# Reshaping a minibinder for an NYN domain-containing protein

The target was an NYN domain-containing protein from Pseudomonadota.

Target sequence, possibly a single domain: MANGDVSRLAVLIDADNASAKVIQDLLGEVSKYGTATVKRAYGDWTTSNLAGWKAQLHRHAVQPIQQFAYTFGKNSTDSAFIIDAMDLLYAGNVDGFVLVSSDSDFTRLATRLREAGKVVYGLGERKTP

Starting binder sequence: SRAAKYREPIEVALRKMVKNGYVPNTSEAQTDAYIRMFEYFVKNGLSPELKRRIINDDGSEMASLLAAQ

The predicted pose of the binder on its target:
């Protein structure tokens, strides 16, 4: 049954491991579960072809967040993504998270967010919990 | 926010732990370390003394704290 209030959702997208095409369908689906009060896409925006992403970022007000490859973390560690999720968790301004990535690294993060009582949706690939 | 205060010390500690072999250079191990350090600081605070130790340490002290959790 529908609740009386709209859930506040943080939509965090790993752009290095997700297609820009997913964003259109993703945000349409998310709107069925609540309001995306935070929409962020994480990637290296300085070196990539942004044509597909540029349109989606502008159309849907998705904030691009620059991820830098650290010398010892360059084996696809998404530090900005993880730290922002934990920051949002402890800020207490969202009821749930939508994590968009094909990388199993986010399983550990999703587990931690659920332990804190947040709803976590995984979208994108077949391995997302 | 207080989370913004913790980001730099966490990244410094992780760089040292990975560089010196206390944390495997894999995404899973680094994600776990990020989460656990963040929560350690939320629960225990980040005193100027602890921040100095993180900056001057080789990563072994933080690695030991995480292993004990």
């Amino acid at each position: 049954m529908a609740n009386g209030d709209v859930s506040r959702l943080a939509v965090l997208i790993d752009a290095d491991n997700a297609s820009a095409k997913v964003i259109q369908d993703l945000l349409g689906e998310v709107s069925k579960y609540g309001t995306a009060t935070v929409k962020r896409a994480y990637g290296d925006w300085t070196t990539s072809n942004l044509a597909g992403w540029k349109a989606q970022l502008h159309r849907h007000a998705v904030q691009p967040i620059q991820q830098f490859a650290y010398t010892f973390g360059k084996n696809s560690t998404d530090s900005a993504f993880i730290i922002d999720a934990m920051d949002l968790l402890y800020a207490g301004n969202v009821d749930g998270f939508v994590l968009v990535s094909s990388d199993s690294d986010f399983t550990r993060l999703a587990t931690r967010l659920r332990e804190a009582g947040k709803v976590v949706y995984g979208l994108g690939e077949r391995k997302t919990p | 926010s207080r989370a913004a205060k913790y980001r730099e010390p966490i990244e410094v500690a992780l760089r040292k732990m990975v560089k010196n072999g206390y944390v495997p250079n894999t995404s899973e191990a680094q994600t776990d370390a990020y989460i656990r350090m963040f929560e350690y600081f939320v629960k225990n605070g980040l005193s100027p003394e602890l921040k100095r130790r993180i900056i001057n340490d080789d990563g072994s002290e933080m690695a030991s704290l995480l292993a004990a959790q």

Every structure and outcome here reflects a computed view of the interface, not a laboratory measurement.

## The binder's second helix

Binding was first modelled for the binder swap Glu39 to Trp, which hurt it badly. Glu39, on the second helix, had rested against the target's Met86, hydrogen-bonded to its Tyr90 and formed a salt bridge with its Arg112. Tryptophan added bulk and removed the charge, and the binder could no longer be placed reliably. The starting sequence remained the working design.

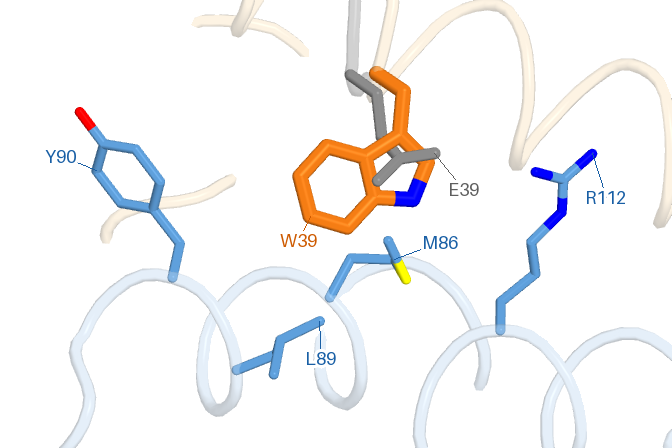
Binder Glu39 to Trp, with the old side chain gray, the new one orange, and target Met86, Leu89, Tyr90 and Arg112 blue. Here and below, any dashes link polar atoms that lie close in one sampled model; only those that persist from model to model count as bonds in the text.

Where Asn25 to Met, Ile35 to Ser, Phe38 to Ser and Val42 to Gly were made together, predicted affinity slipped. The last three positions had covered a largely nonpolar target surface including Met86, Tyr90 and Leu109. Shrinking them plausibly explained why no dependable pose emerged, although no swap could be blamed individually. None was kept.

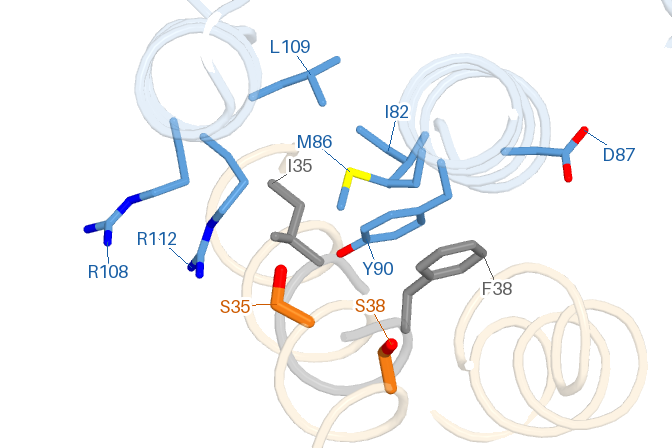
Binder Ile35 to Ser and Phe38 to Ser, near target Met86, Tyr90, Leu109 and Arg112.

## The first helix and the target's Phe72 loop

The Arg15 to Glu variant was predicted to bind the target better, and became the working design. Arginine had leaned on the target's Phe72, whereas glutamate only grazed that ring and its neighbours. Elsewhere, binder Arg2 gained a backbone hydrogen bond to target Asp87 and binder Ile10 met target Ile83, while binder Ser27 lost its bond to target Asp105. The benefit may have come from this resettling, since the local contacts did not explain it.

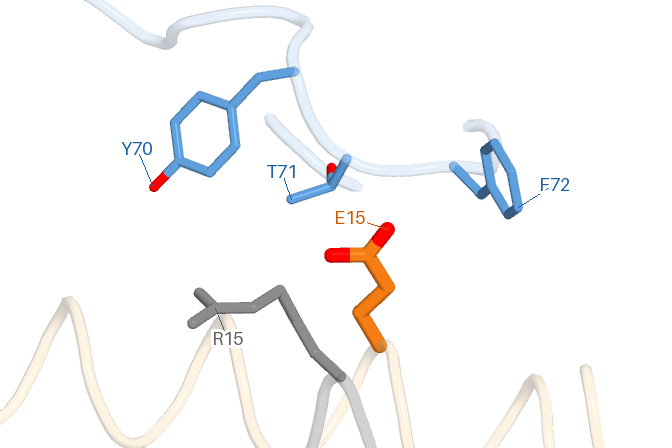
Binder Arg15 to Glu, beside target Tyr70, Thr71 and Phe72.

## The surface around the target's Met86 and Arg108

Binding was computed for Thr31 to Ile, which weakened it. Threonine had sat against the target's Ile82 and Arg108, and isoleucine also reached its Asp105 and Phe106. Binder Arg7 even regained a salt bridge to target Asp84. The richer contacts left the loss unexplained, and Thr31 stayed.

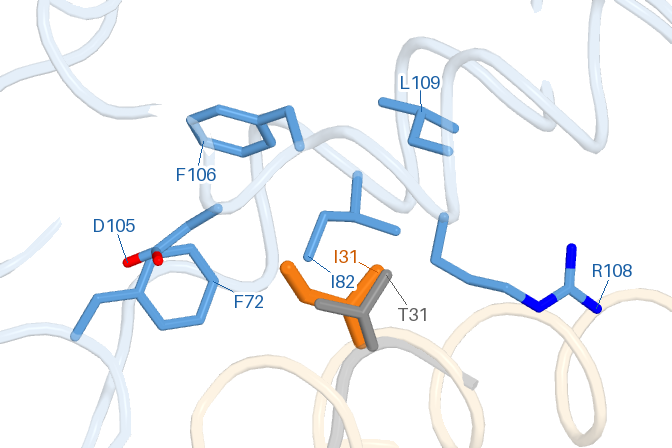
Binder Thr31 to Ile, among target Ile82, Asp105, Phe106 and Arg108.

With Arg7 to Leu, Asp32 to Trp, Tyr34 to His and Glu39 to Gln, expected affinity fell sharply. Binder Asp32 and Glu39 had paired with target Arg108 and Arg112, respectively, and neither replacement carried a charge. That was a plausible reason for the lack of a trustworthy pose, but the four effects could not be separated. The set was dropped.

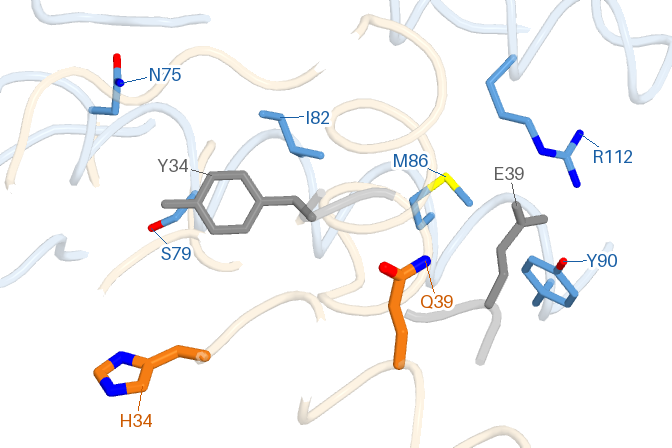
Binder Tyr34 to His and Glu39 to Gln, laid onto the earlier design's pose near target Ser79, Ile82, Tyr90 and Arg112.

The Ile35 to Tyr variant was predicted to bind far worse and was set aside. Isoleucine had nestled among the target's Met86, Arg108, Leu109 and Arg112, where the arginines' hydrocarbon stems could serve as greasy walls. A long ring with a polar tip probably fitted poorly, though the modelled complex was too uncertain to show how.

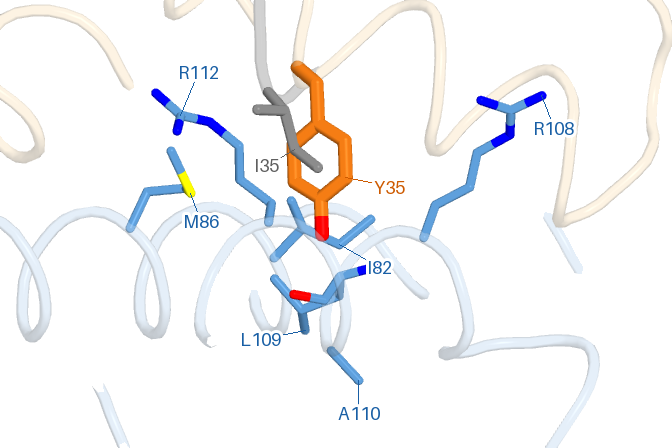
Binder Ile35 to Tyr, among target Met86, Arg108, Leu109 and Arg112.

Binding was evaluated for Phe38 to Met, which greatly harmed it in the prediction. The ring had spanned the target's Ile83, Met86, Asp87 and Tyr90, and with methionine no clear binding position emerged. A flexible nonpolar chain apparently could not replace a broad, flat face, so Phe38 was retained.

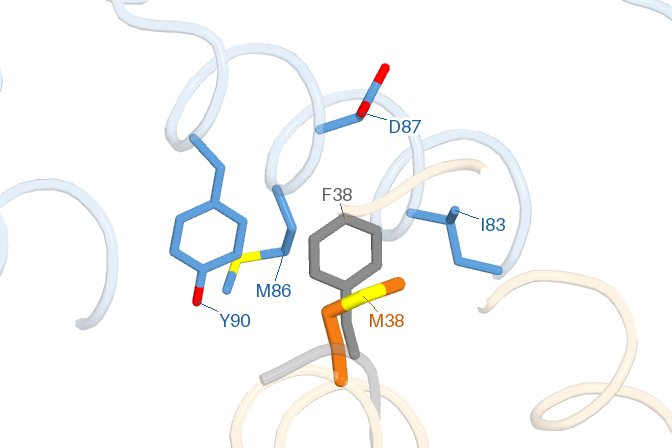
Binder Phe38 to Met, facing target Ile83, Met86, Asp87 and Tyr90.

Where Ile35 to Leu was made, computed affinity dropped steeply. Leucine had the same size as isoleucine but branched one carbon farther from the backbone, and that was enough to leave the pose in doubt. Together with the tyrosine result, this suggested that the space by target Met86 and Leu109 selected for shape as well as greasiness. Ile35 stayed.

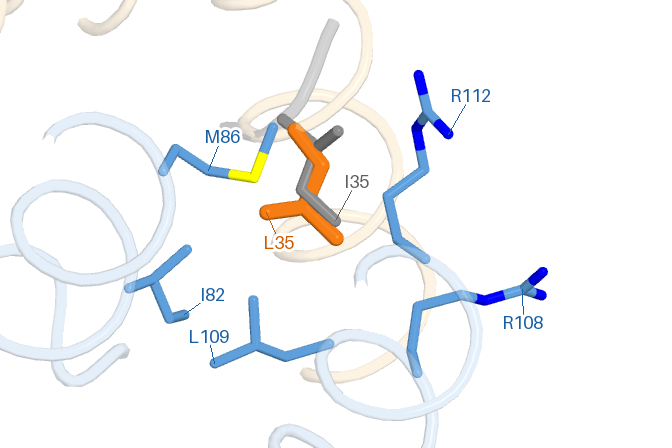
Binder Ile35 to Leu, with target Ile82, Met86, Arg108, Leu109 and Arg112.

The design combining Arg7 to Lys, Glu15 to Gln, Phe38 to Leu and Glu39 to Arg was expected to bind much worse. It removed the ring beside target Met86 and turned the partner of target Arg112 into another positive charge. Either change could have contributed to the unresolved placement, as could the milder swaps. The working design was unchanged.

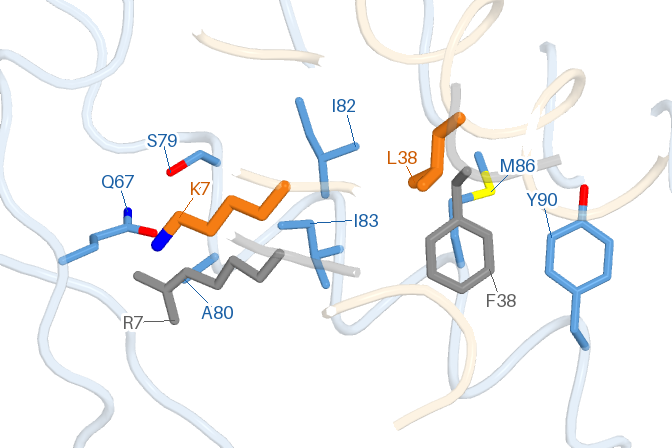
Binder Arg7 to Lys and Phe38 to Leu, near target Ala80, Ile83, Met86 and Tyr90.

Binding was modelled for Arg7 to Val, Asp32 to Lys, Ile35 to Glu and Glu39 to Lys, which together hurt it severely. Lysines replaced the acids facing target Arg108 and Arg112, and a charge replaced the hydrocarbon beside target Leu109. Repulsion and the cost of burying a charge were likely causes, but there was no reliable structure to check. All four were discarded.

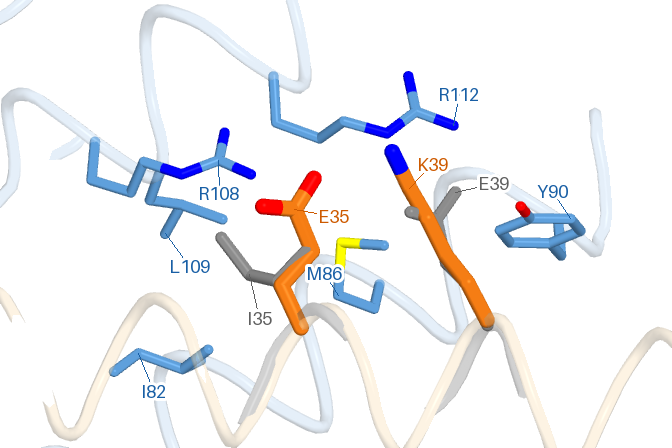
Binder Ile35 to Glu and Glu39 to Lys, laid onto the earlier design's pose near target Met86, Arg108, Leu109 and Arg112.

## The target's Ser79 and the adjoining loop

Where Tyr34 to His was made alone, predicted affinity climbed. Tyrosine had lain against the target's Ser79 and Ile82. The smaller histidine kept both, reached target Thr77 and Ile83, and hydrogen-bonded to Ser79, while binder Glu11 lost its own bond to that serine. Binder Asn25 also bonded to the backbone of target Phe72, suggesting a closer fit overall. His34 entered the working design, its benefit having been hidden in the earlier four-swap combination.

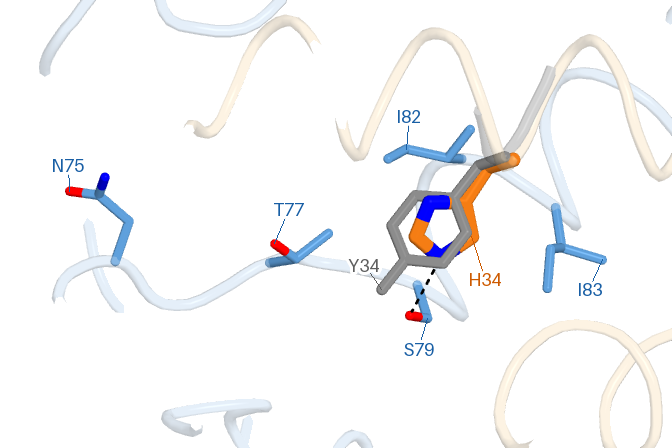
Binder Tyr34 to His, beside target Thr77, Ser79, Ile82 and Ile83.

The variant with Asn25 to Asp, Thr26 to Leu, His34 to Leu and Glu39 to Asp was predicted to bind better still, and all four swaps were carried forward. In the binder's loop, Asp25 lay along target Gly73 and Lys74 and hydrogen-bonded to Asn75 and the Lys74 backbone, while binder Leu26, like threonine before it, only brushed that asparagine.

Binder Leu34 kept contact with target Ser79 and Ile82, and the serine's hydrogen bond returned to binder Glu11. The binder's shorter Asp39 gave up glutamate's packing but preserved the bond to target Tyr90 and the salt bridge to target Arg112. The new loop bonds were an attractive explanation, but no swap was tested alone.

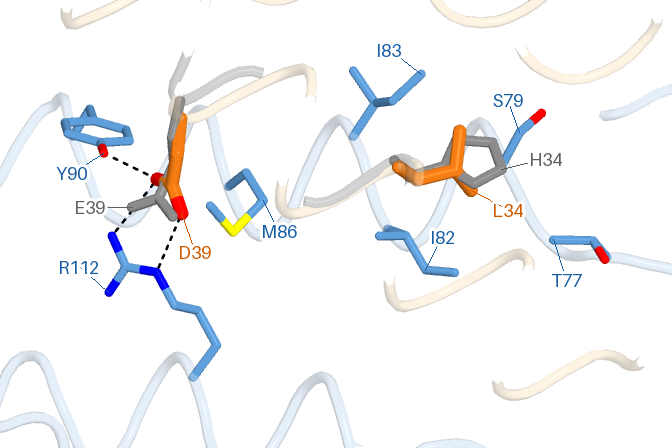
Binder His34 to Leu and Glu39 to Asp, with target Ser79, Ile82, Tyr90 and Arg112.

Binding was computed for Glu11 to Asp, which hurt it. Aspartate still hydrogen-bonded to the target's Ser79 but no longer pressed against it, and binder Asp25 lost a bond to target Asn75. Glutamate's extra carbon seemed to provide useful reach here, so Glu11 remained.

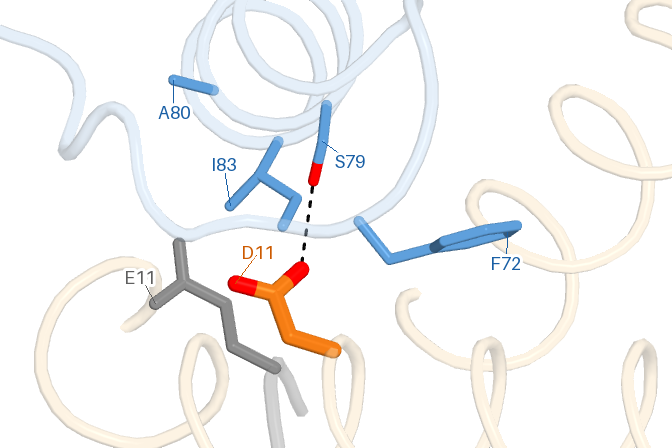
Binder Glu11 to Asp, near target Phe72, Ser79, Ala80 and Ile83.

## Across the interface, from the target's Tyr90 to its Phe72

With Arg2 to His, Ile10 to Met, Val18 to Trp and Asp39 to Trp, modelled affinity plunged. The first three replacements kept their target partners. Trp39 lay against target Met86, Leu89 and Tyr90 but forfeited the acid's hydrogen bond and salt bridge. Binder Asp25 also lost a bond to target Asn75, and binder Phe38 left target Ile83. The earlier lone tryptophan swap made position 39 the leading suspect, without proving it here. None was adopted.

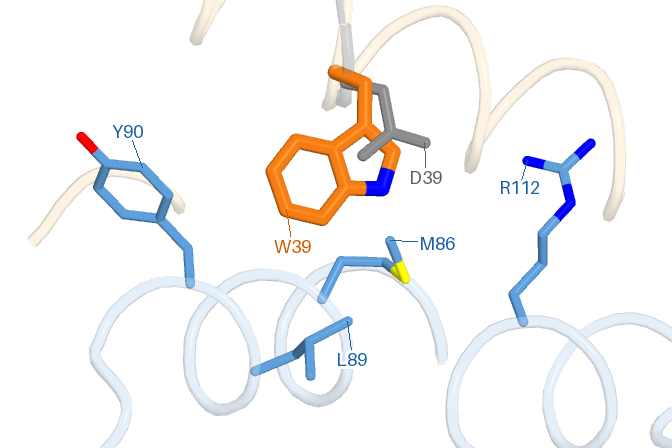
Binder Asp39 to Trp, beside target Met86, Leu89, Tyr90 and Arg112.

The Phe38 to Tyr variant was expected to bind worse and was not kept. Tyrosine preserved the ring's contacts and added a hydrogen bond to target Asp87, but binder Arg2 lost touch with target Tyr90. The new bond may not have repaid that loss and the cost of stripping water from a hydroxyl.

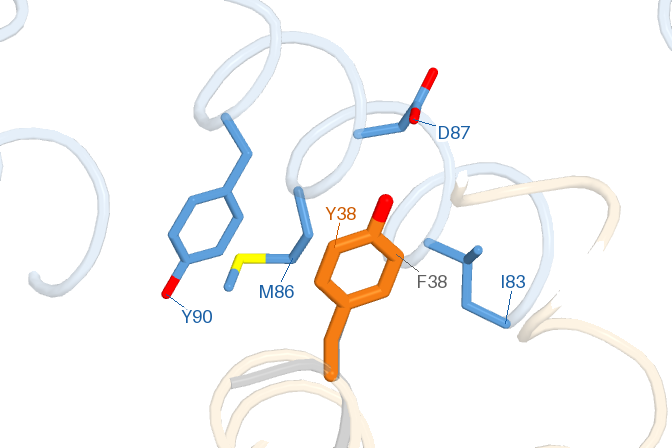
Binder Phe38 to Tyr, facing target Ile83, Met86, Asp87 and Tyr90.

Binding was evaluated for Ser1 to Thr, Glu15 to Asp, Asp25 to Gly and Leu34 to Arg, which were predicted to weaken it greatly. In the binder, Thr1 stayed peripheral, Asp15 only skimmed target Phe72, and Gly25 had no lasting hold on the target's loop. Arg34 kept leucine's partners but brought a charge beside target Ile82. The binder shifted and its Gln30 let go of target Thr77, suggesting a shared loss of grip on the loop. The working design stood.

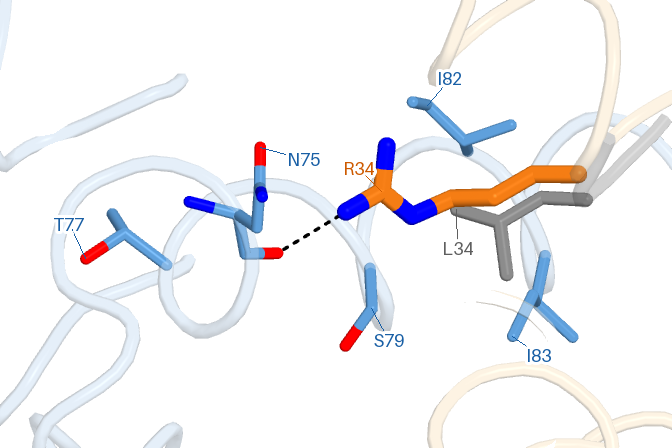
Binder Leu34 to Arg, near target Thr77, Ser79, Ile82 and Ile83.

Where Asp32 to Glu was made, predicted affinity fell a long way. Aspartate had both rested against target Arg108 and formed a salt bridge with it. Glutamate kept the charge, yet gave no credible pose. The position may have required the shorter side chain, although the contacts did not account for so large an effect. Asp32 stayed.

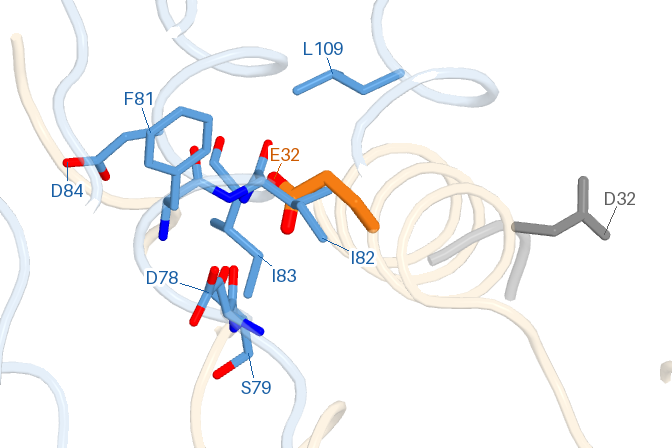
Binder Asp32 to Glu, laid onto the earlier design's pose, with target Ser79, Ile82, Ile83 and Leu109.

The Phe38 to Ala variant bound far worse in the prediction and was dropped. Alanine reached only target Met86, losing the ring's contacts with Ile83, Asp87 and Tyr90. Other contacts rearranged, with binder Gln30 trading its packing against target Thr77 for Phe72, but these apparently could not make up for the missing ring.

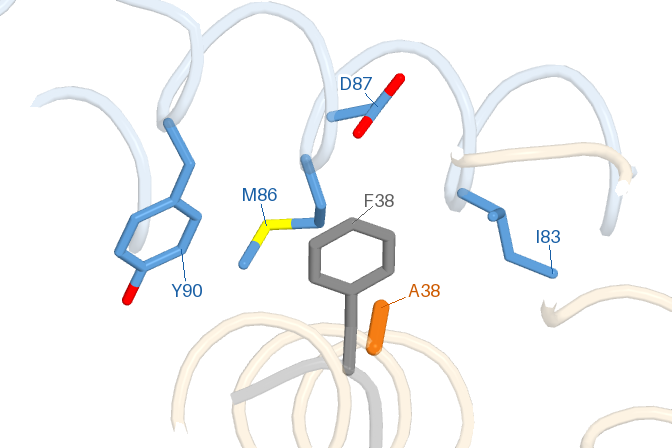
Binder Phe38 to Ala, opposite target Ile83, Met86, Asp87 and Tyr90.

Binding was modelled for Val18 to Phe, which reduced it. Valine had touched the target's Phe72, and phenylalanine reached its Gly73 as well. No lost contact explained the decline, though a large ring may have been awkward beside this loop. Val18 was retained.

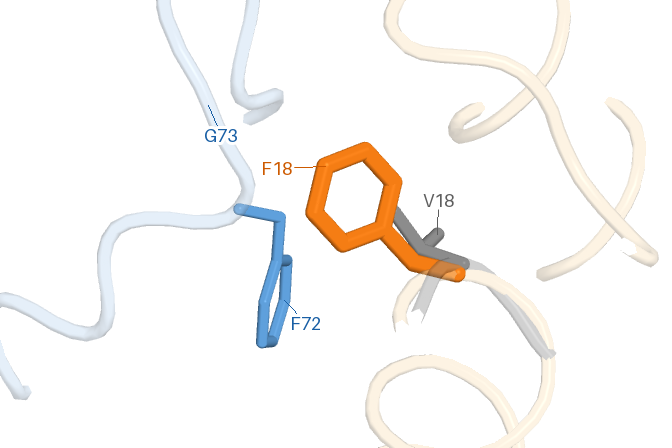
Binder Val18 to Phe, beside target Phe72 and Gly73.

## What this target wants from a binder

The best design carried Arg15 to Glu, Asn25 to Asp, Thr26 to Leu, Tyr34 to Leu (by way of histidine) and Glu39 to Asp. Its interface was modelled with confidence, and it was predicted to bind far better than the start.

Final binder sequence: SRAAKYREPIEVALEKMVKNGYVPDLSEAQTDALIRMFDYFVKNGLSPELKRRIINDDGSEMASLLAAQ

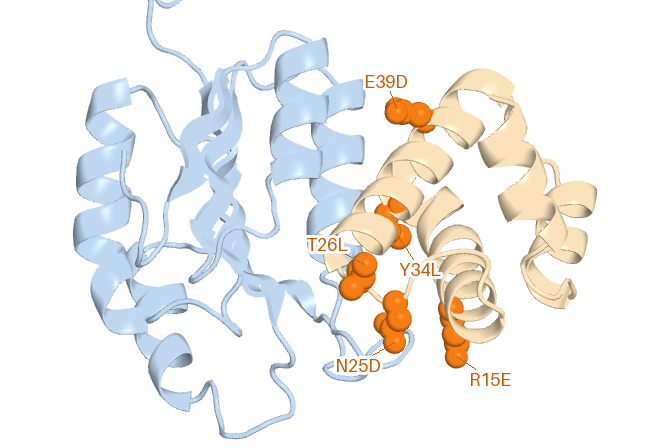
The whole final complex, with the target pale blue, the binder pale orange and side chains that differ from the start as orange spheres.

The predictions favored a precisely shaped nonpolar core on the binder's second helix: isoleucine at 35 against target Met86 and Leu109, and phenylalanine at 38 spanning target Ile83 to Tyr90. Beside that core they favored acids facing the target's arginines, with aspartate at 32 for Arg108 and either aspartate or glutamate at 39 for Arg112 and Tyr90. Threonine was preferred to isoleucine at binder position 31. At 34, histidine improved on tyrosine, and leucine served within a favorable combination.

Toward the target's loop, the favored design used binder Asp25 to hydrogen-bond with target Lys74 and Asn75, and binder Glu11 to reach target Ser79. The binder's Leu14, Glu15 and compact Val18 gathered around target Phe72.

The predictions argued against removing or reversing the acidic charges, shrinking the core, or placing large rings at binder positions 18, 35 and 39. Even close relatives, such as glutamate at 32, leucine at 35 and tyrosine at 38, were disfavored, and extra contacts alone were a poor guide to a better design.